# Editing a nanobody against a bacterial acetyltransferase

A lone tryptophan sits in a helix at the binding site, which also offers phenylalanines, leucines and several acidic side chains. The protein is an acetyltransferase, a ribosomal protein N-acetylase from the Terrabacteria group.

Target sequence: MSCVLETIRLQLRSCQIEDVQIVHMLWINDCIRYFLFDNRVISLDEAQSFVEDSLANFEQHGYGIWLVFERGNDSLVGFAGFLPSQQGTPSLIYGIHPDRWGCGYATEAASAVLNYALENLALSKVRADVDEPNVASVRVLEKLRMRRIGDAIVNGHPLIYFERSRSEESINS

Starting nanobody: QLQLVESGGGLVQAGGSMRLSCAASRNINFKEMGWHRQAPGKQRELVAKILDDIPYYADSVKGRFTISRDNTKNTVYLQMNSLKVEDTAVYYCAAFFGRPPFEYWGQGTQVTVSS

Modelled complex:
Amino acid sequence: MSCVLETIRLQLRSCQIEDVQIVHMLWINDCIRYFLFDNRVISLDEAQSFVEDSLANFEQHGYGIWLVFERGNDSLVGFAGFLPSQQGTPSLIYGIHPDRWGCGYATEAASAVLNYALENLALSKVRADVDEPNVASVRVLEKLRMRRIGDAIVNGHPLIYFERSRSEESINS
Amino acid sequence: QLQLVESGGGLVQAGGSMRLSCAASRNINFKEMGWHRQAPGKQRELVAKILDDIPYYADSVKGRFTISRDNTKNTVYLQMNSLKVEDTAVYYCAAFFGRPPFEYWGQGTQVTVSS
């Protein structure tokens, strides 16, 4: 069953098994795969496996991977969503096709899935990890009011960890 | 949904040996596969992992446990020798595609070491 979110400029819909080739094409793009997959070129079978996991995650948790389209013309913009973790706090992921950079789409798409997770699914918190050199992604997480909670070196990569809780608010004036 | 299926747990006497197996249900080239354990009332801890064909071990098991991997079967093994009562725990298989968000966990298998 498809899950659809809308923003001012975007429509996000849950990826379906029919989307495997689109997801694969997006995820092997040089700019996207560089941080998402440590520059690996994933196979079509691997993309299919990730889409199948997303379908199961939507069934079990109400979240997964959304494909992001521009409203009105259905042009692919990117993806956004969550992966579950063993600790129970889902991890935000997103990526925008490089031809669509500079338009605020990353923040808009990630904000939509974040609000859905915290408000509609009533999750207590979500996390994100980002490679330290990925300055653009760090800025998106800061715009989403996620708080830096730590860092680590994982498989030689410096990562920064962010978190946002449902009840977090701006500091009172 | 991708599944990691553990086998080989059970009851064993201290000083004995046991071999755990974990097979992935899909053909995925995981960068890391390994074993974690959780004793009652304790946090889950790393036991051993293989990352890019290089094994790593927790200090508490070095010299006693051996991890190996058969990439053609997407299976990881843990050979546990000279078992101690403190090795009693639920052992979980874990596999990671390359970075934390792409992680998979088995349901766990009980290992009980009696004195």
């Amino acid at each position: 069953m498809s899950c659809v979110l809308e923003t001012i400029r975007l429509q996000l819909r849950s990826c379906q098994i029919e989307d495997v080739q689109i997801v694969h094409m997006l995820w092997i793009n040089d700019c996207i795969r560089y941080f998402l997959f440590d520059n690996r070129v994933i196979s079509l079978d691997e993309a299919q496996s990730f889409v199948e996991d997303s379908l199961a995650n939507f069934e079990q948790h109400g979240y997964g991977i959304w494909l992001v389209f521009e409203r009105g013309n259905d042009s692919l913009v990117g993806f956004a969503g969550f992966l579950p973790s063993q600790q129970g706090t889902p991890s935000l992921i997103y990526g925008i096709h490089p031809d669509r950079w500079g338009c605020g789409y990353a923040t808009e798409a990630a904000s939509a899935v974040l609000n859905y997770a915290l408000e509609n699914l009533a999750l207590s918190k979500v996390r994100a990890d980002v490679d330290e050199p990925n300055v653009a992604s760090v800025r998106v997480l800061e715009k989403l009011r996620m708080r830096r909670i730590g860092d680590a070196i994982v498989n030689g990569h410096p990562l920064i960890y962010f978190e946002r809780s449902r009840s977090e608010e701006s500091i009172n004036s | 949904q991708l599944q990691l299926v553990e086998s080989g747990g059970g009851l064993v006497q201290a000083g004995g040996s046991m071999r755990l197996s974990c097979a992935a249900s899909r053909n995925i080239n995981f960068k890391e596969m390994g074993w974690h354990r959780q004793a009652p009332g304790k946090q889950r801890e790393l036991v051993a992992k293989i990352l890019d064909d290089i094994p790593y071990y927790a200090d508490s098991v070095k010299g006693r446990f051996t991890i190996s991997r058969d990439n053609t079967k997407n299976t990881v093994y843990l050979q546990m020798n000279s078992l101690k009562v403190e090795d009693t725990a639920v052992y979980y298989c874990a596999a990671f595609f390359g970075r934390p968000p792409f992680e998979y966990w088995g349901q766990g298998t009980q290992v009980t070491v009696s004195s």

The structures are computed, and changes in binding are judged by prediction, not by experiment. Residues are numbered sequentially along each chain, not by an antibody scheme. Each variant is built on, and compared with, the best design so far, called the template.

## Alanine in place of Lys31

What happens when this CDR1 lysine shrinks to alanine? The variant ranks lower and is set aside. Lys31 forms a salt bridge with target Asp38, whereas alanine makes no lasting contact. The binder's N-terminus also loses hydrogen bonds to target Asp53 and Gln60, so the cost may extend beyond the charge pair.

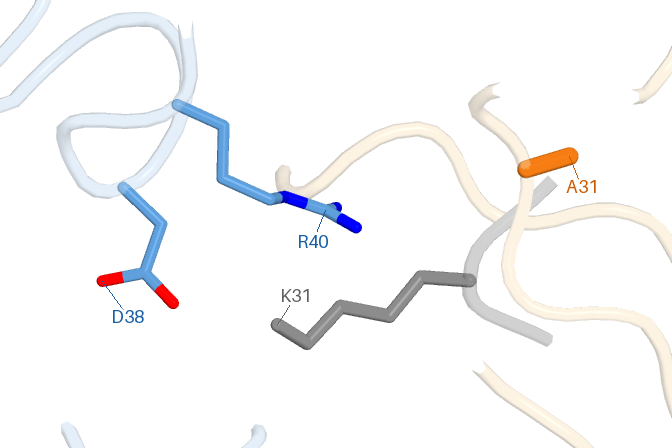
Alanine (orange) in place of Lys31 (gray), with target Asp38 and Arg40 in blue. Dashes in these pictures mark polar contacts in a single prediction; only those that persist from model to model count as bonds in the text.

## Lysine in place of Arg26

Can lysine stand in for this CDR1 arginine? The variant ranks higher and becomes the template. Arginine reaches Ser49, Glu52 and Asp53 on a target helix, while lysine keeps only the salt bridge to Glu52. The contacts do not explain the gain.

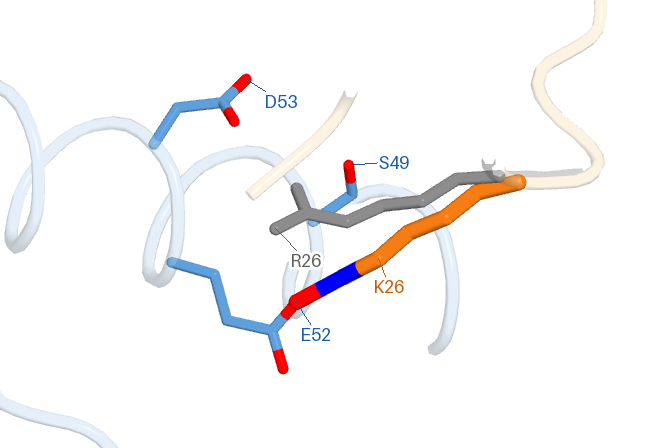
Lysine in place of Arg26, beside target Ser49, Glu52 and Asp53.

## Lysine in place of Arg99

How does the same exchange fare in CDR3? The ranking hardly moves, so the template stays. Lysine preserves the hydrogen bond to the target's Phe35 backbone and the salt bridge to Asp131. The lost bridge to target Asp129 appears dispensable.

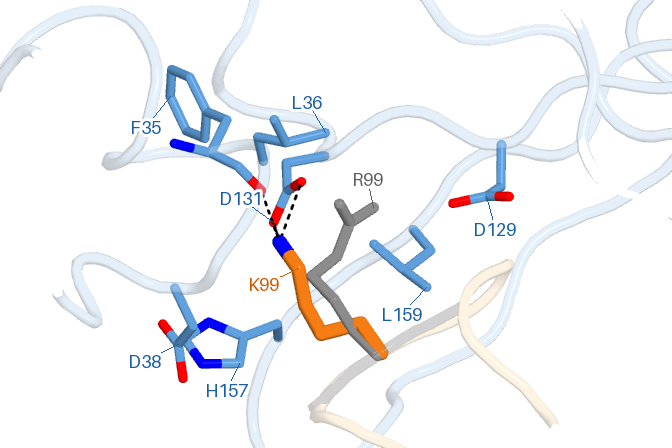
Lysine in place of Arg99, near target Phe35, Asp129 and Asp131.

## Threonine in place of Glu103

What if this CDR3 glutamate becomes a short, neutral threonine? The variant ranks about level and is not adopted. The hydrogen bond to the target's Gln86 backbone disappears, as do the links from binder Lys31 and Tyr104 to target Asp38 and Asp53. New packing of binder Pro100 and Pro101 against target Asp129 may compensate.

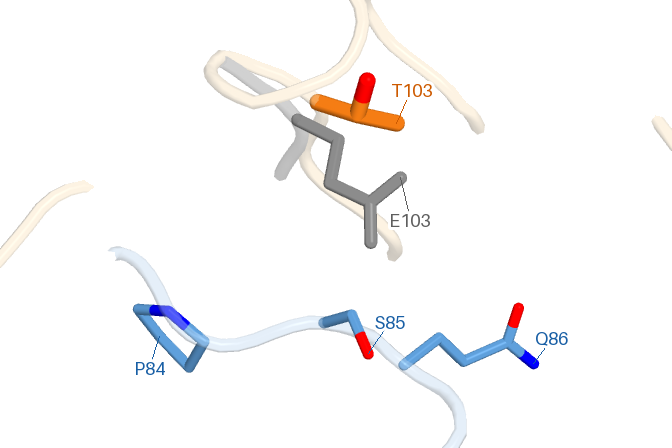
Threonine in place of Glu103, beside target Pro84, Ser85 and Gln86.

## Leucine in place of Phe97

Will leucine serve for this CDR3 phenylalanine? It ranks far lower, and phenylalanine stays. The ring nestles among target Phe37, Arg40, Ile42, Glu46 and Phe50. Leucine reaches only Phe50 and loses the backbone hydrogen bond to Arg40. Though hydrophobic, it probably lacks the broad, flat surface this pocket suits.

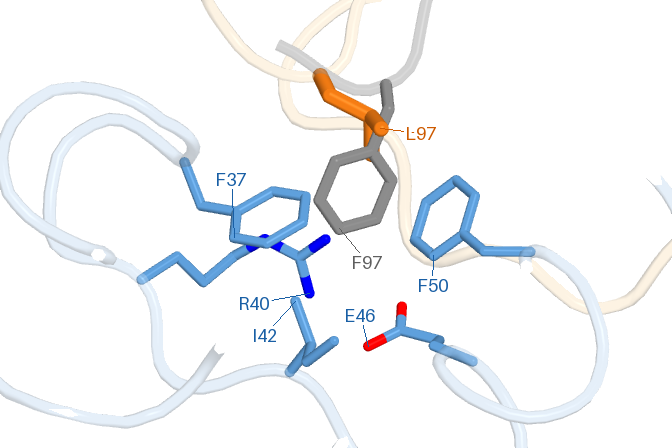
Leucine in place of Phe97, among target Phe37, Arg40, Ile42 and Phe50.

## Glycine in place of Asn29

What follows when glycine removes this CDR1 side chain altogether? The variant ranks higher and is carried forward. Both residues hydrogen-bond to target Arg40 and Glu46 through the backbone. With contacts unchanged, one possibility is that glycine lets the loop hold this shape with less strain.

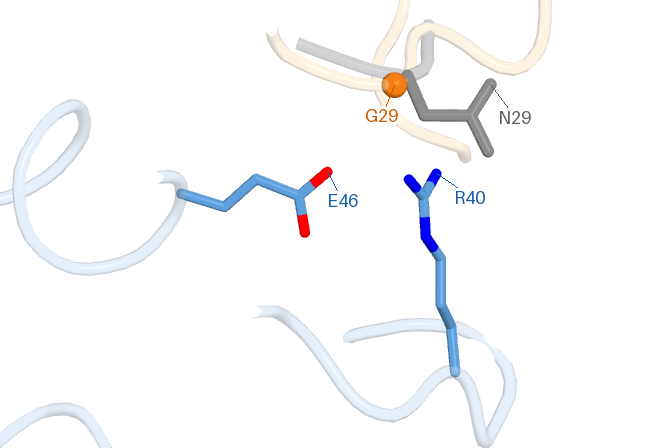
Glycine in place of Asn29, with target Arg40 and Glu46.

## Arginine in place of Tyr104

How does arginine do in place of the tyrosine ending CDR3? The variant ranks far lower and is dropped. Tyrosine hydrogen-bonds to target Asp53. Arginine could in principle pair with that acid, but the prediction yields no reliable arrangement of the complex, leaving no new contacts to interpret.

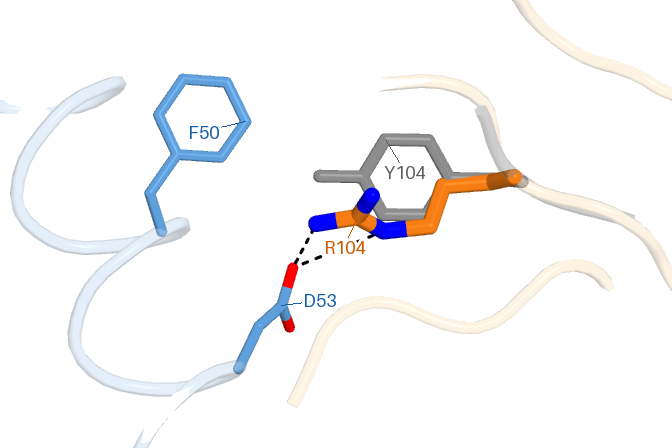
Arginine in place of Tyr104, near target Phe50 and Asp53.

## Tyrosine in place of Ile28

Suppose this CDR1 isoleucine grows into tyrosine: what then? The design ranks far lower, so isoleucine remains. Isoleucine rests against target Glu46. Tyrosine instead lies against Ser49 and Phe50, hydrogen-bonding to the Ser49 backbone and to Asp53. Binder Tyr104 loses its own bond to Asp53, suggesting that the larger ring intrudes on an existing arrangement.

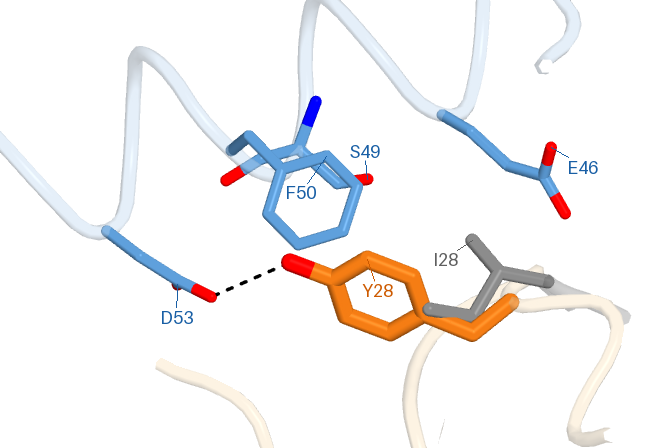
Tyrosine in place of Ile28, alongside target Glu46, Ser49, Phe50 and Asp53.

## Arginine in place of Pro101

What does a flexible arginine do in place of this rigid CDR3 proline? It ranks higher, giving a new template. Proline sits against target Leu83, Ser91 and Ile93, while arginine merely grazes Leu83. Nearby, binder Phe102 trades target Leu36 for Trp27, the site's tryptophan, and binder Tyr104 settles against target Asp53. The benefit may therefore come from a rearranged loop.

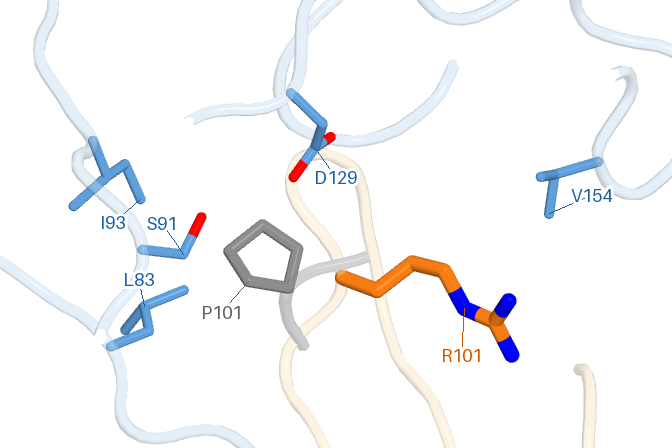
Arginine in place of Pro101, near target Leu83, Ser91 and Ile93.

## Lysine in place of Arg99, with Arg101 present

How does lysine at position 99 compare on this template? Now it ranks higher and is kept. Arg99 here bridges to target Asp38 and Asp131 and hydrogen-bonds to His157. Lysine keeps both bridges, gives up His157, bonds to the Phe35 backbone and touches Phe37. Binder Pro100 also gains contact with target Leu36 and Phe37. The same edit was neutral earlier, so its value apparently depends on the surrounding loop.

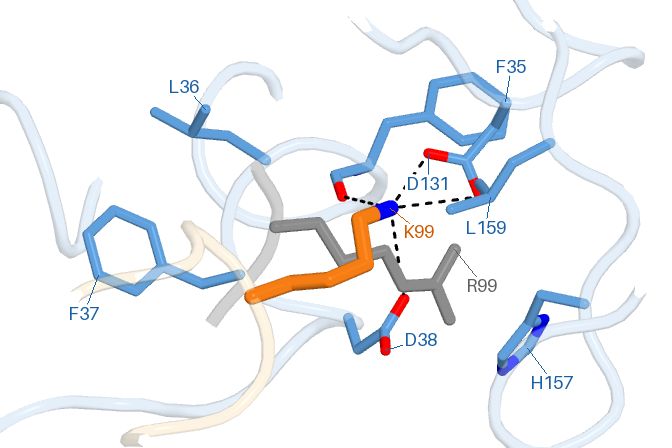
Lysine in place of Arg99, among target Phe35, Phe37, Asp38 and Asp131.

## Leucine in place of Phe97, with Lys99 and Arg101 present

Does the edited loop change how leucine fares at position 97? Again the variant ranks far lower and is discarded. Of the ring's partners, target Phe37, Arg40, Ile42 and Phe50, only Phe50 remains. Binder Gly29 also loses its backbone bonds to target Arg40 and Glu46, so the ring may help seat CDR1.

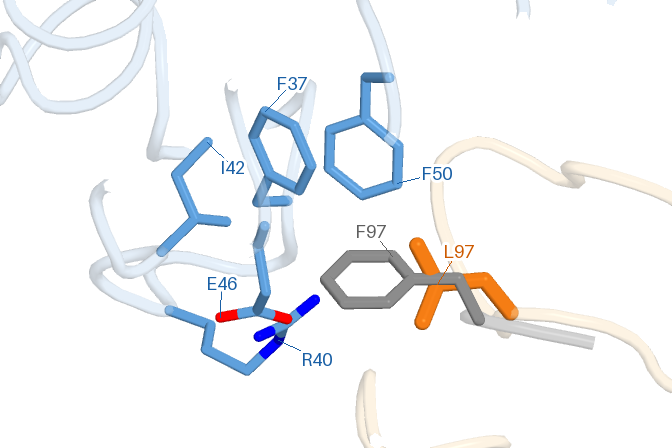
Leucine in place of Phe97, with target Phe37, Arg40, Glu46 and Phe50.

## Serine in place of Glu103

Where does serine at position 103 leave the design? It ranks lower, and glutamate stays. Glutamate touches target Ser85 and bonds to the Gln86 backbone, while serine holds neither. Binder Phe97 and Lys99 also lose hydrogen bonds to target Arg40 and Phe35. Since threonine gave up Gln86 without penalty on an earlier template, these indirect losses may matter more.

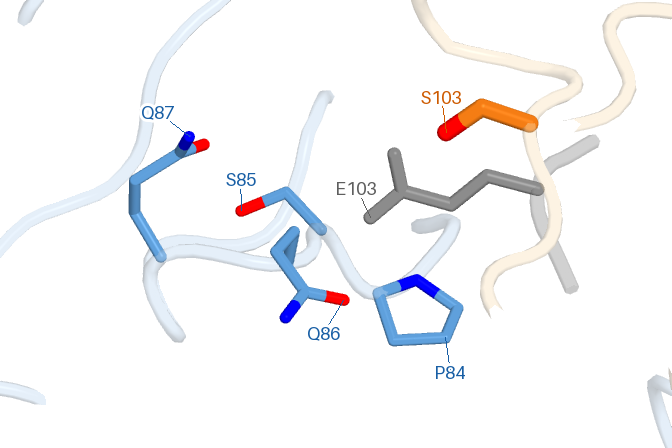
Serine in place of Glu103, beside target Ser85 and Gln86.

## Proline in place of Lys99

What comes of stiffening position 99 with proline? This variant ranks far lower and goes no further. Proline touches target Phe37, Asp38 and His157, but it can neither form salt bridges with Asp38 and Asp131 nor donate a hydrogen bond to Phe35. This acidic patch seems to favor the positive charge that lysine and arginine share.

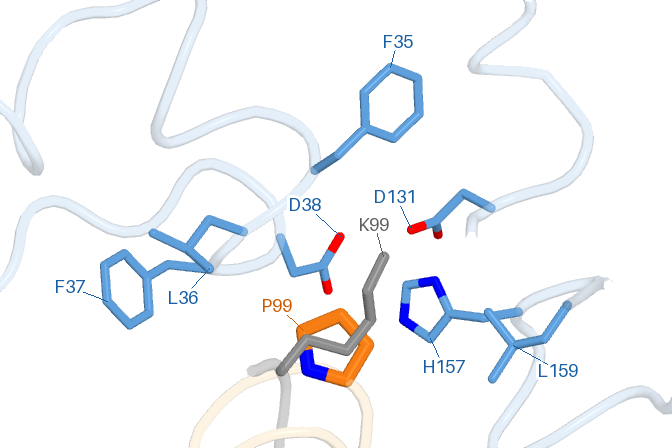
Proline in place of Lys99, near target Phe37, Asp38, Asp131 and His157.

## Methionine in place of Leu51

Does methionine make a difference at this CDR2 position? The ranking is essentially unchanged, and leucine is retained. Leucine leans on target Asn155, which methionine only brushes, so this contact probably contributes little.

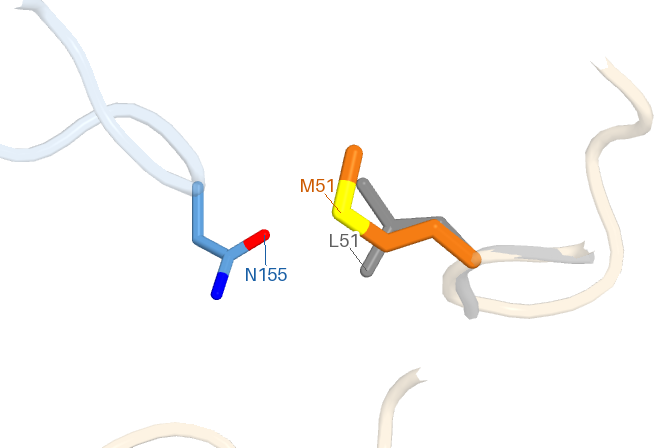
Methionine in place of Leu51, next to target Asn155.

## Valine in place of Phe97

How about a compact, branched valine at position 97? It ranks far lower, leaving the template intact. Valine touches target Phe37 and Phe50 but loses Ile42 and Arg40, backbone bond included. Like leucine, it seems unable to fill the space the ring occupies.

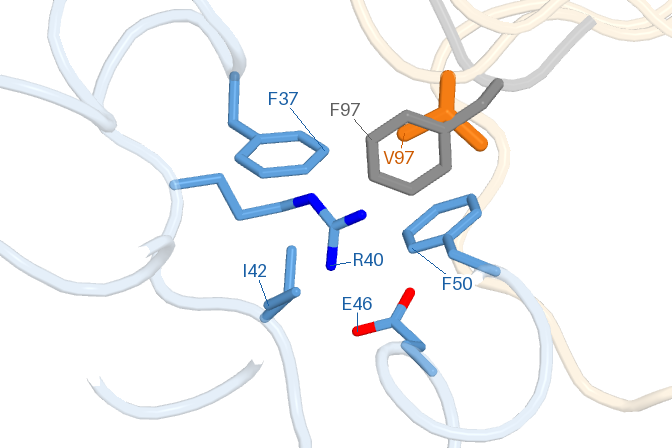
Valine in place of Phe97, among target Phe37, Arg40, Ile42 and Phe50.

## Methionine in place of Tyr104

Can an uncharged methionine take over at position 104? The variant ranks lower, so tyrosine stays. Tyrosine both rests against target Asp53 and hydrogen-bonds to it. Methionine has no side-chain donor and scarcely reaches the acid, which plausibly explains the decline.

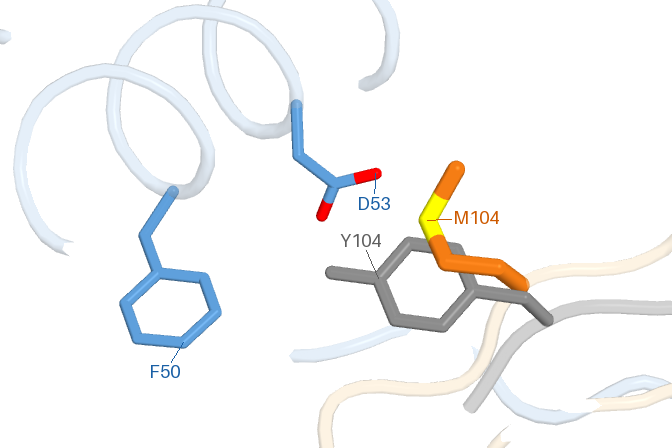
Methionine in place of Tyr104, near target Phe50 and Asp53.

## Tryptophan in place of Pro100

What happens when tryptophan replaces this CDR3 proline? The design ranks far lower and is not kept. Proline lies against target Leu36 and Phe37, whereas tryptophan meets Val154, Asn155 and His157. Binder Phe97 and Lys99 lose their hydrogen bonds to target Arg40 and Phe35, suggesting that the bulky ring shifts the loop.

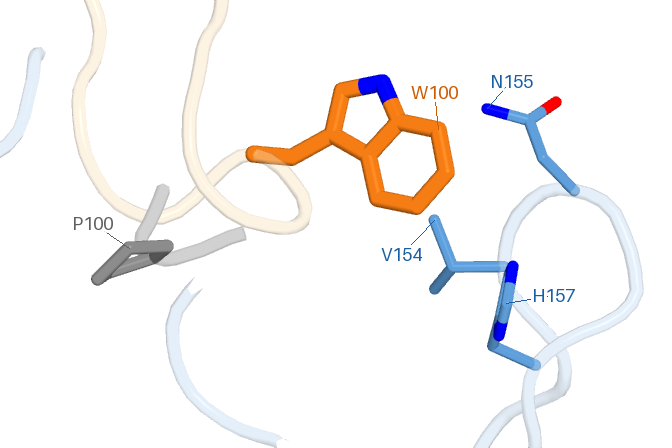
Tryptophan in place of Pro100, with the old binder overlaid on the new pose near target Val154, Asn155 and His157.

## What this target wants from a binder

The best design carries lysine in place of Arg26, glycine in place of Asn29, lysine in place of Arg99 and arginine in place of Pro101. It ranks far higher than the starting nanobody, and its interface is predicted with confidence.

Final sequence: QLQLVESGGGLVQAGGSMRLSCAASKNIGFKEMGWHRQAPGKQRELVAKILDDIPYYADSVKGRFTISRDNTKNTVYLQMNSLKVEDTAVYYCAAFFGKPRFEYWGQGTQVTVSS

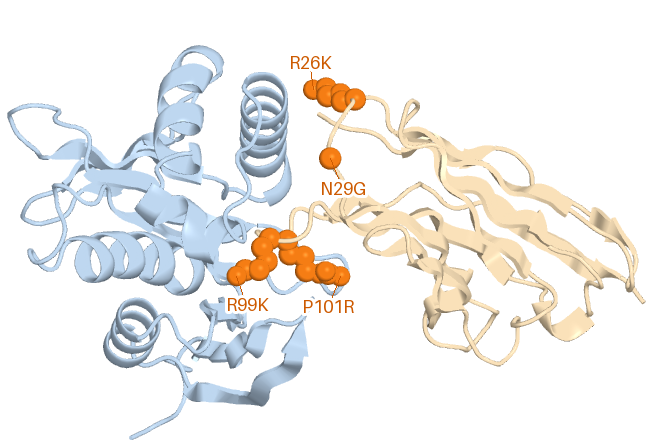
The final complex, with the target pale blue, the binder pale orange and the changed side chains as orange spheres.

The predictions favor an interface carried mainly by CDR3. They prefer an aromatic ring at binder position 97, against target Phe37, Arg40, Ile42 and Phe50, and a positive side chain at 99, best lysine in the final loop, for target Asp38 and Asp131. Binder Pro100 and Phe102 cover hydrophobic surface, although Phe102 is never varied. Arginine is preferred to proline at 101, glutamate to serine at 103, and tyrosine suits position 104, facing target Asp53.

In CDR1, the predictions favor lysine at 26 and 31, isoleucine at 28 and glycine at 29, where the backbone does the bonding. They disfavor smaller aliphatic residues at 97, proline at 99, alanine at 31, arginine or methionine at 104, and bulky aromatics at 28 or 100, even when those rings make new contacts.